Engineer: The target is a hemerythrin-like domain-containing protein from Elstera.

Target sequence: MSNPAATARFRVQHGEIEMLLQAVERQLRVPGWATAPQALRESFTQLSAKLRIHLALEDDALYPRLATHADGNLRALAQQYQQEMSGIRQTYEAFLAEWLHSNRFSQEASAFTAAATDLFKTLRARFHREDTRLYPMADAAA

Starting minibinder: NEEDEREERLEEILEALGKIETRVGIARLESEEEEDEEEVERLDEIIEFIEEAIERALRVAVALQ

A model of the two together, with the target as the first chain:
């Protein structure tokens, strides 16, 4: 029998993060956002808090447990995803350092928008794979 | 439950640290524009402390699993 409680908190976090990704994307569509970027910085502050804790809980607790799980199919899938996606946390922090912790953010608005779009695509792809494959398998094995 | 409440408090702490980091970053940009290299260096040190605090808060969140 499935135990949806096993991954429920992570699914809620995916939803909250998605709402914040959309908030950032809306702000990037405001003409002239780069000349008064305070609202965007605030949205990234909120996104970072949720994303950092979510990825830390997954990468440092959830994935290690699943990658050593007794269920061989779950273990193999978790190991595969771990190999393919463990760098996303570092990618996010490098993005912040390059763009938001320097003055590049407001000087190269089009390049920033392209980089943020690519990052968000990567995050959404991870969440989709987890929501549709890993989490259901983890719930069934719980 | 208490686990959910603890995670929520850690998220609030991380958000607060992020806001402080943003404000220090803005001050750093202003000091850089004024070519005040000593102030830029001091503000970089503060950012480093904030980032370390963020990292430690994340380790607490993991440990509570």
């Amino acid at each position: 029998m499935s135990n949806p409680a096993a991954t429920a908190r992570f699914r809620v976090q995916h939803g909250e993060i998605e709402m914040l990704l959309q908030a950032v994307e809306r702000q990037l569509r405001v003409p002239g956002w780069a000349t008064a970027p305070q609202a965007l910085r605030e949205s990234f502050t909120q996104l970072s808090a949720k994303l950092r804790i979510h990825l830390a809980l997954e990468d440092d607790a959830l994935y290690p447990r699943l990658a050593t799980h007794a269920d061989g199919n779950l273990r193999a899938l978790a190991q595969q995803y771990q190999q393919e996606m463990s760098g996303i946390r570092q990618t996010y922090e490098a993005f912040l350092a390059e763009w938001l912790h320097s003055n590049r953010f407001s000087q190269e608005a089009s390049a920033f928008t392209a980089a943020a779009t690519d990052l968000f695509k990567t995050l959404r792809a991870r969440f989709h794979r987890e929501d549709t494959r890993l989490y259901p398998m983890a719930d069934a094995a719980a | 439950n208490e686990e959910d409440e603890r995670e929520e408090r850690l998220e609030e702490i991380l958000e607060a640290l992020g806001k402080i980091e943003t404000r220090v970053g803005i001050a750093r940009l202003e000091s850089e524009e004024e070519e005040d290299e000593e102030e830029v260096e001091r503000l970089d040190e503060i950012i480093e402390f904030i980032e370390e605090a963020i990292e430690r808060a994340l380790r607490v969140a993991v440990a509570l699993q």

Analyst: Every structure and outcome here comes from comparing computed predictions, not from measurement.

Engineer: How would binding shift if the binder took on glutamate 15 to valine, lysine 19 to arginine and threonine 22 to aspartate?

Analyst: It would probably strengthen greatly, and this mutant becomes the template. Val15 rests against target Gln46, which the glutamate only grazed. Arg19 trades the lysine's contact with target Thr45 for a salt bridge to Glu42, and Asp22 adds one to target Arg41. Matching these neighbouring charges plausibly helps, though no change is isolated.

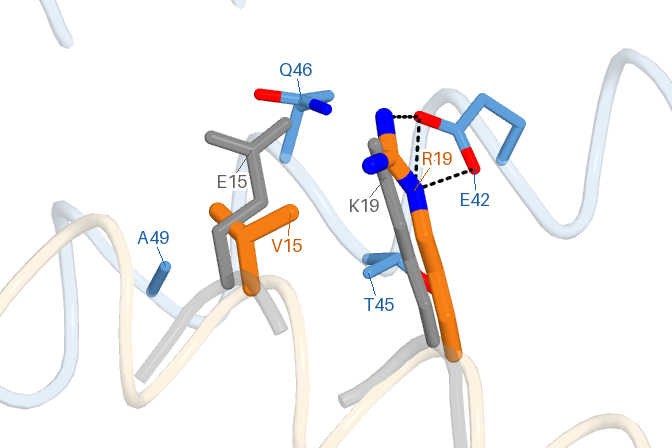
Glutamate 15 to valine and lysine 19 to arginine near target Glu42 and Gln46, with old side chains gray, new ones orange and target residues blue. These views use one predicted model apiece and draw its polar contacts as dashes; the text counts only contacts that most of the models share.

Engineer: Does glutamate 7 to asparagine, with aspartate 22 to leucine, reduce binding?

Analyst: Yes, predicted binding falls. Asn7 loses the glutamate's salt bridge to target Arg9 and hydrogen bond to Gln13. Leu22 still touches target Arg41 but cannot pair with its charge. Either loss could be responsible.

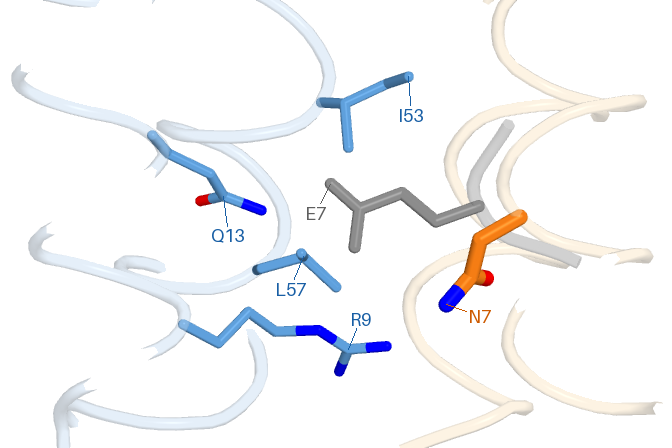
Glutamate 7 to asparagine near target Arg9 and Gln13.

Engineer: Would glutamate 3 to tyrosine plus isoleucine 54 to glutamine give me a better binder?

Analyst: No, probably an equivalent one. Neither residue at position 3 holds a steady target contact. Gln54 only brushes target Arg52, where isoleucine packed, so that packing seems dispensable.

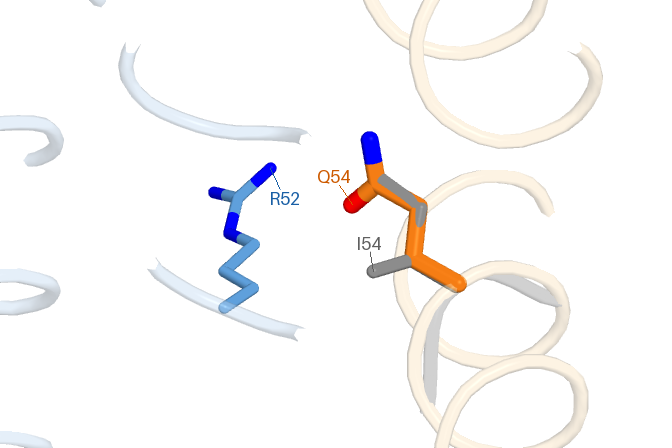
Isoleucine 54 to glutamine beside target Arg52.

Engineer: Is the interaction likely to be reinforced by leucine 10 to phenylalanine and glutamate 11 to lysine?

Analyst: No, likely left as is. Position 10 skims target Ile53 either way. Lys11 stays against target Lys50 but gives up the salt bridge there and the contact with Ile53, suggesting the glutamate is not essential.

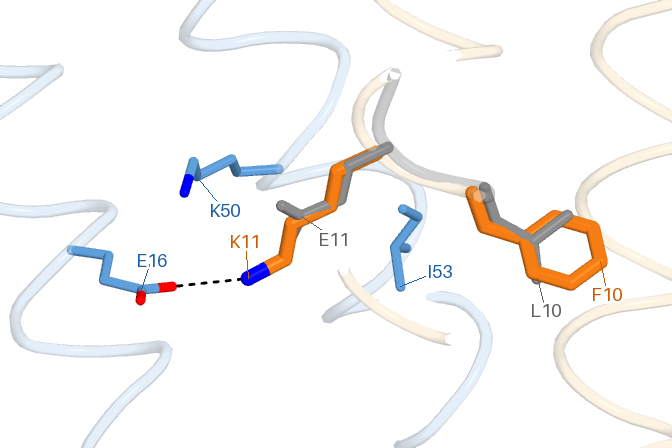
Leucine 10 to phenylalanine and glutamate 11 to lysine near target Lys50 and Ile53.

Engineer: With leucine 14 to lysine and glutamate 51 to aspartate, is the mutant stronger or weaker than the template?

Analyst: Far weaker in the prediction, with no reliable placement on the target. Leu14 sat against target Ala49 and Ile53, while Glu51 hardly reached target His101. Putting a charge into that nonpolar patch is the likelier cause, though that is inference.

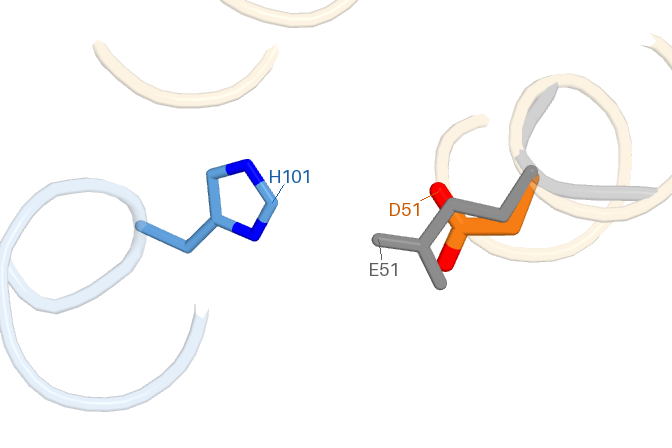
Glutamate 51 to aspartate near target His101, with the mutant laid onto the template's pose.

Engineer: Is a mutant with aspartate 4 to methionine, leucine 58 to valine and valine 62 to methionine better, worse or the same?

Analyst: Worse, as modelled. Leu58 spanned target Arg52, Ile53 and Ala56; the shorter valine reaches only Arg52, which may loosen the packing. Met62 keeps target Ala56 and swaps Asp60 for Leu57, while position 4 stays unengaged. Binder Glu7 also loses its hydrogen bond to target Gln13.

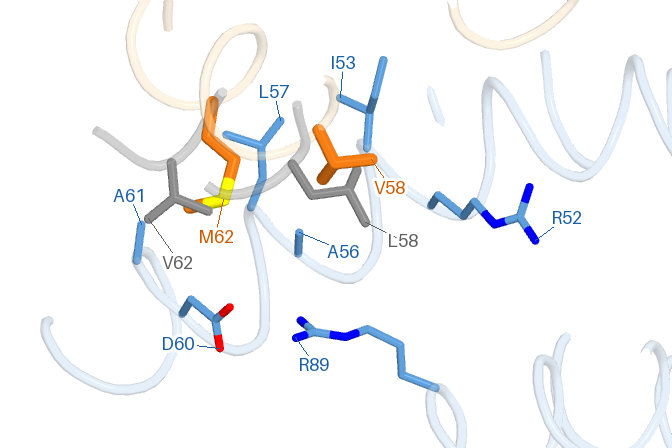
Leucine 58 to valine and valine 62 to methionine near target Arg52, Ile53 and Ala56.

Engineer: How would binding shift with glutamate 11 to alanine and leucine 29 to valine?

Analyst: It would probably strengthen, so both changes join the template. Ala11 touches target Lys50 without the former salt bridge, and position 29 moves from target Asn103 to Ser102. Binder Glu3 gains a salt bridge to target Arg9, but that also appeared in mutants that did not improve, so the contacts leave the gain unexplained.

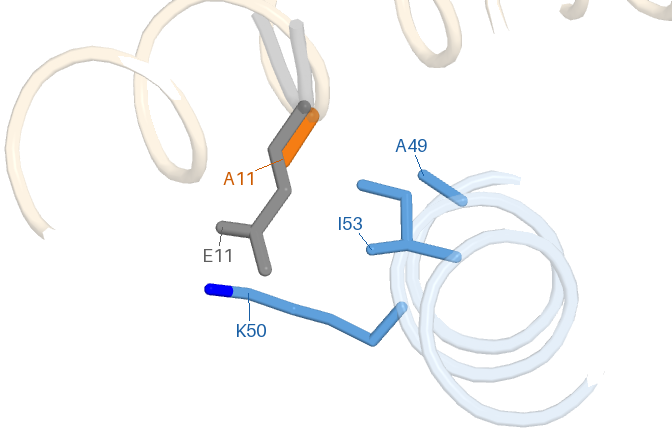
Glutamate 11 to alanine near target Lys50 and Ile53.

Engineer: Does glutamate 8 to aspartate, with isoleucine 54 to tyrosine, reduce binding?

Analyst: No, predicted binding holds. Asp8 preserves a salt bridge to target Lys50. Tyr54 stays on target Arg52 and adds hydrogen bonds to the backbone of Ser48 and Ala49, without net benefit.

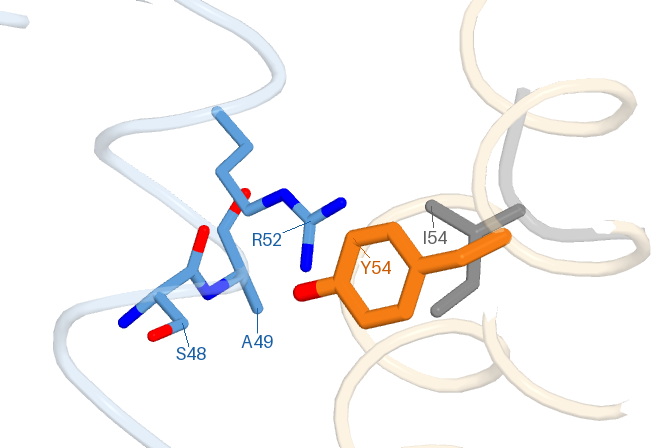
Isoleucine 54 to tyrosine near target Ser48, Ala49 and Arg52.

Engineer: Would valine 15 to histidine plus glycine 18 to lysine give me a better binder?

Analyst: No, probably a much worse one. His15 keeps target Gln46, adds Thr45 and hydrogen-bonds to Glu42. Lys18 reaches target Thr45, Ser48 and Leu96, where glycine made scant contact. Partly burying these polar groups may cost more than the new contacts return.

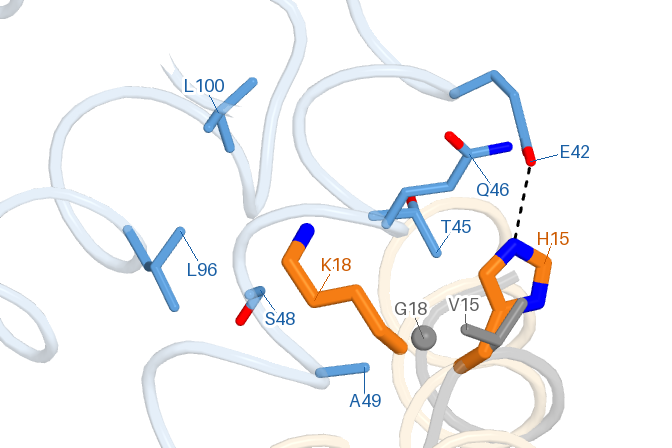
Valine 15 to histidine and glycine 18 to lysine near target Glu42, Thr45 and Leu96.

Engineer: Is the interaction likely to be reinforced by glutamate 8 to aspartate and glycine 18 to tyrosine?

Analyst: No, likely unchanged. Asp8 lets go of target Lys50 this time. Tyr18 lies across target Ser48, Ala49 and Arg52, while binder Ile54 leaves that arginine. Position 18 apparently has room for a ring, so size alone is unlikely to explain the Lys18 mutant.

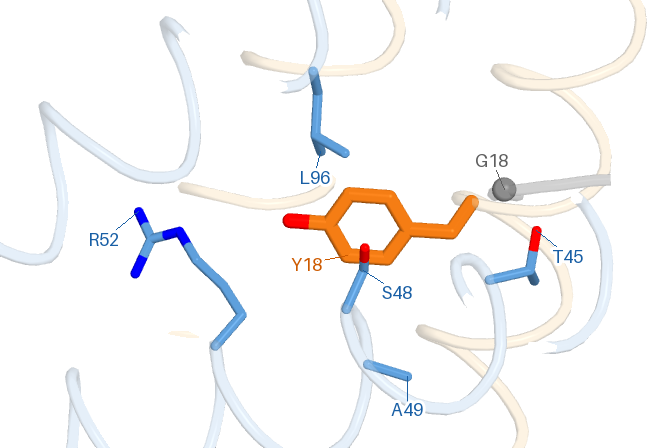
Glycine 18 to tyrosine near target Ser48, Ala49 and Arg52.

Engineer: Do glutamate 8 to aspartate and glutamine 65 to phenylalanine make a stronger binder or a weaker one?

Analyst: Neither; it is predicted to bind equivalently. Asp8 retains the bridge to target Lys50. Phe65 replaces the glutamine's hydrogen bond to target Arg9 with packing, keeps Leu57 and Ala61, and adds target Phe10 and Arg65. Extra contact at the binder's tip seems to count for little.

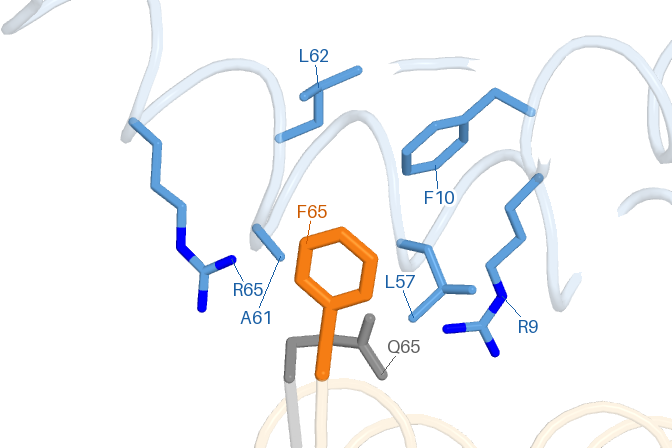
Glutamine 65 to phenylalanine near target Arg9, Phe10 and Arg65.

Engineer: Is a mutant with glutamate 8 to proline, alanine 11 to glycine and isoleucine 54 to phenylalanine better, worse or the same?

Analyst: Far worse, by prediction. Positions 8 and 11 both lose target Lys50, and binder Glu3 loses target Arg9, while Phe54 remains on target Arg52. Proline and glycine both tend to destabilize helices, so the binder's first helix may suffer.

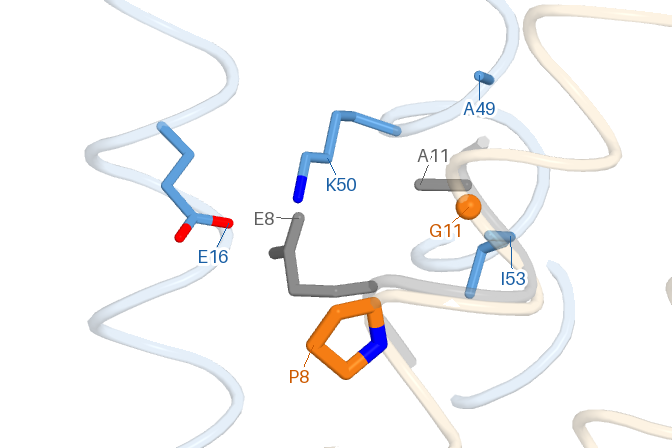
Glutamate 8 to proline and alanine 11 to glycine near target Glu16 and Lys50.

Engineer: How would binding shift with leucine 14 to tyrosine, valine 15 to glycine and aspartate 22 to glutamate?

Analyst: It would likely weaken sharply. Tyr14 still meets target Ala49 and Ile53, and Glu22 still pairs with target Arg41, but Gly15 loses target Gln46. A more flexible helix or a poorly fitting ring could each contribute.

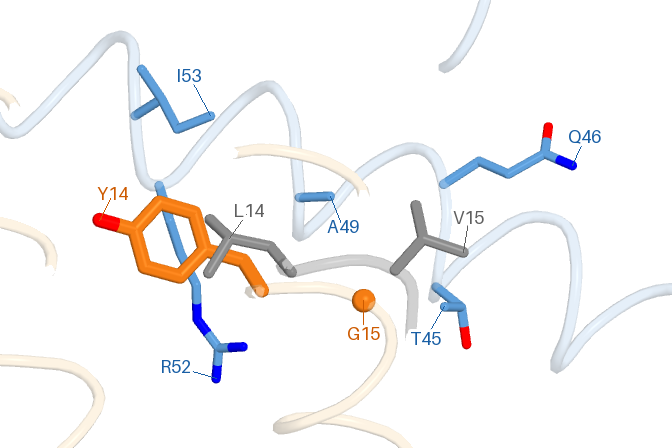
Leucine 14 to tyrosine and valine 15 to glycine near target Gln46, Ala49 and Ile53.

Engineer: Do glutamate 3 to leucine, glutamate 7 to lysine and leucine 58 to methionine reduce binding?

Analyst: Yes, modelled binding drops greatly. Both salt bridges to target Arg9 vanish, as does the hydrogen bond to Gln13, and Lys7 puts a presumably repulsive charge beside that arginine. Met58 also loses target Ile53 and Ala56, so charge may not be the whole explanation.

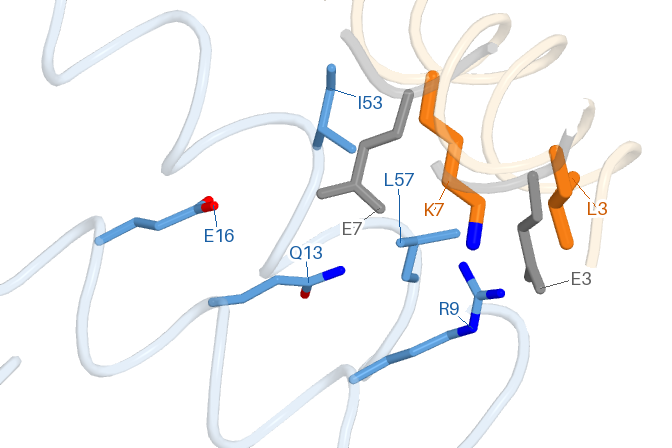
Glutamate 3 to leucine and glutamate 7 to lysine near target Arg9 and Gln13.

Engineer: Would glycine 25 to serine plus phenylalanine 49 to arginine give me a better binder?

Analyst: Yes, it is expected to bind better, and both changes enter the template. Ser25 settles against target His101, which glycine scarcely reached. Binder position 49 has no steady target contact before or after. Serine may improve the fit or steady the helix, but an indirect effect of the arginine remains possible.

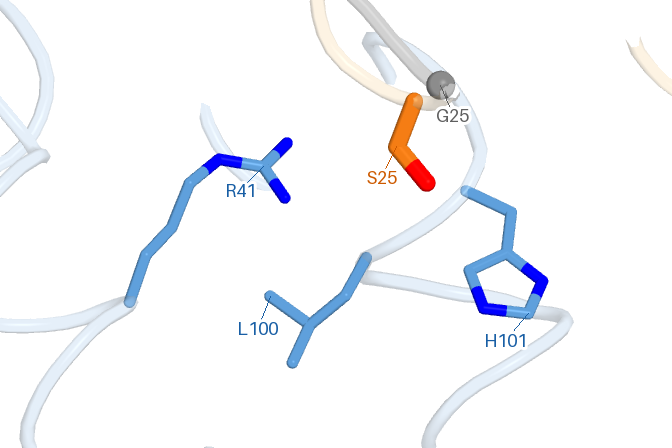
Glycine 25 to serine near target Leu100 and His101.

Engineer: Is the interaction likely to be reinforced by glutamate 7 to lysine, aspartate 22 to tyrosine and glutamate 51 to threonine?

Analyst: No, likely undermined. Lys7 again faces target Arg9 with a like charge. Tyr22 touches target Arg41 but loses the salt bridge and a hydrogen bond to Thr45, and Thr51 drops the bridge to target Arg52. Removing acids from these arginines plausibly explains the decline.

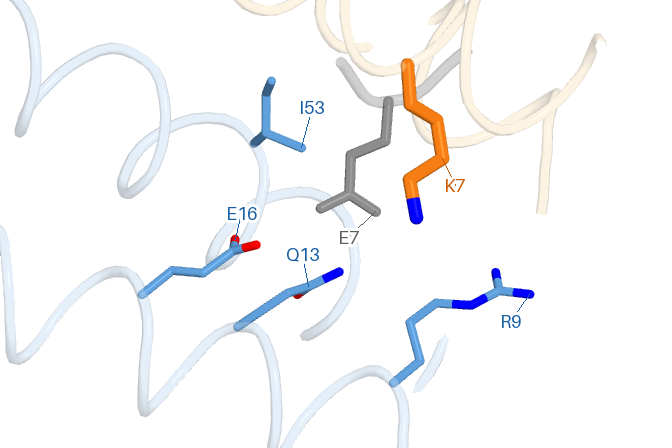
Glutamate 7 to lysine near target Arg9, Gln13 and Glu16.

Engineer: With isoleucine 26 to glutamate and glutamine 65 to proline, is the mutant stronger or weaker?

Analyst: Neither; computed binding is about the same. Glu26 keeps the contact with target Arg41 and adds a salt bridge, while Pro65 releases target Arg9, Leu57 and Ala61. The effects may cancel, or both may be small.

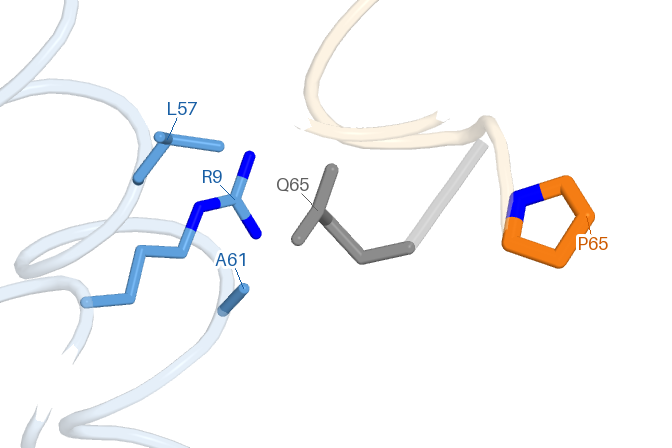
Glutamine 65 to proline near target Arg9, Leu57 and Ala61.

Engineer: Which design is best overall?

Analyst: The template carrying Ala11, Val15, Arg19, Asp22, Ser25, Val29 and Arg49, which is predicted to bind far better than the start, with a confidently modelled interface.

Its sequence: NEEDEREERLAEILVALGRIEDRVSIARVESEEEEDEEEVERLDEIIERIEEAIERALRVAVALQ

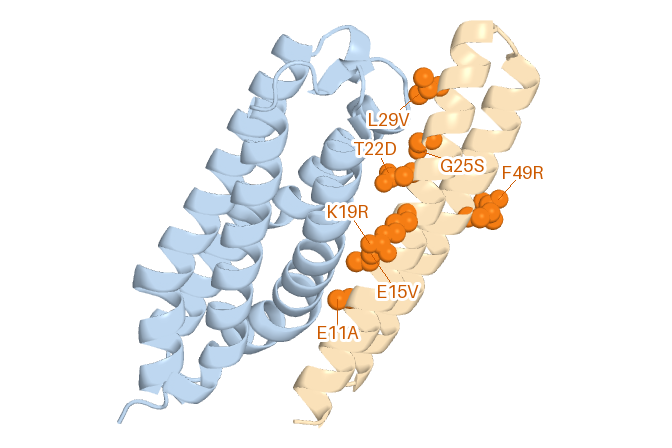
The final complex, with the target pale blue, the binder pale orange and side chains that differ from the start as orange spheres.

Engineer: What does this target want from a binder?

Analyst: The predictions favor acids facing its arginines, especially binder Glu7 at target Arg9 and binder Asp22 at target Arg41, with binder Arg19 opposite target Glu42. Between those sites, they favor leucines at binder positions 14 and 58 over target Ala49, Ile53 and Ala56. Compact side chains suit binder positions 11, 15, 25 and 29. Because the changes came in groups, each preference is an inference.

Binder positions 54 and 65 tolerate variety, and added contacts there bring no predicted gain. The predictions argue against lysine at binder positions 7, 14 or 18, against losing the reach of Leu58, and against introducing proline or glycine at positions 8, 11 and 15 of the first helix.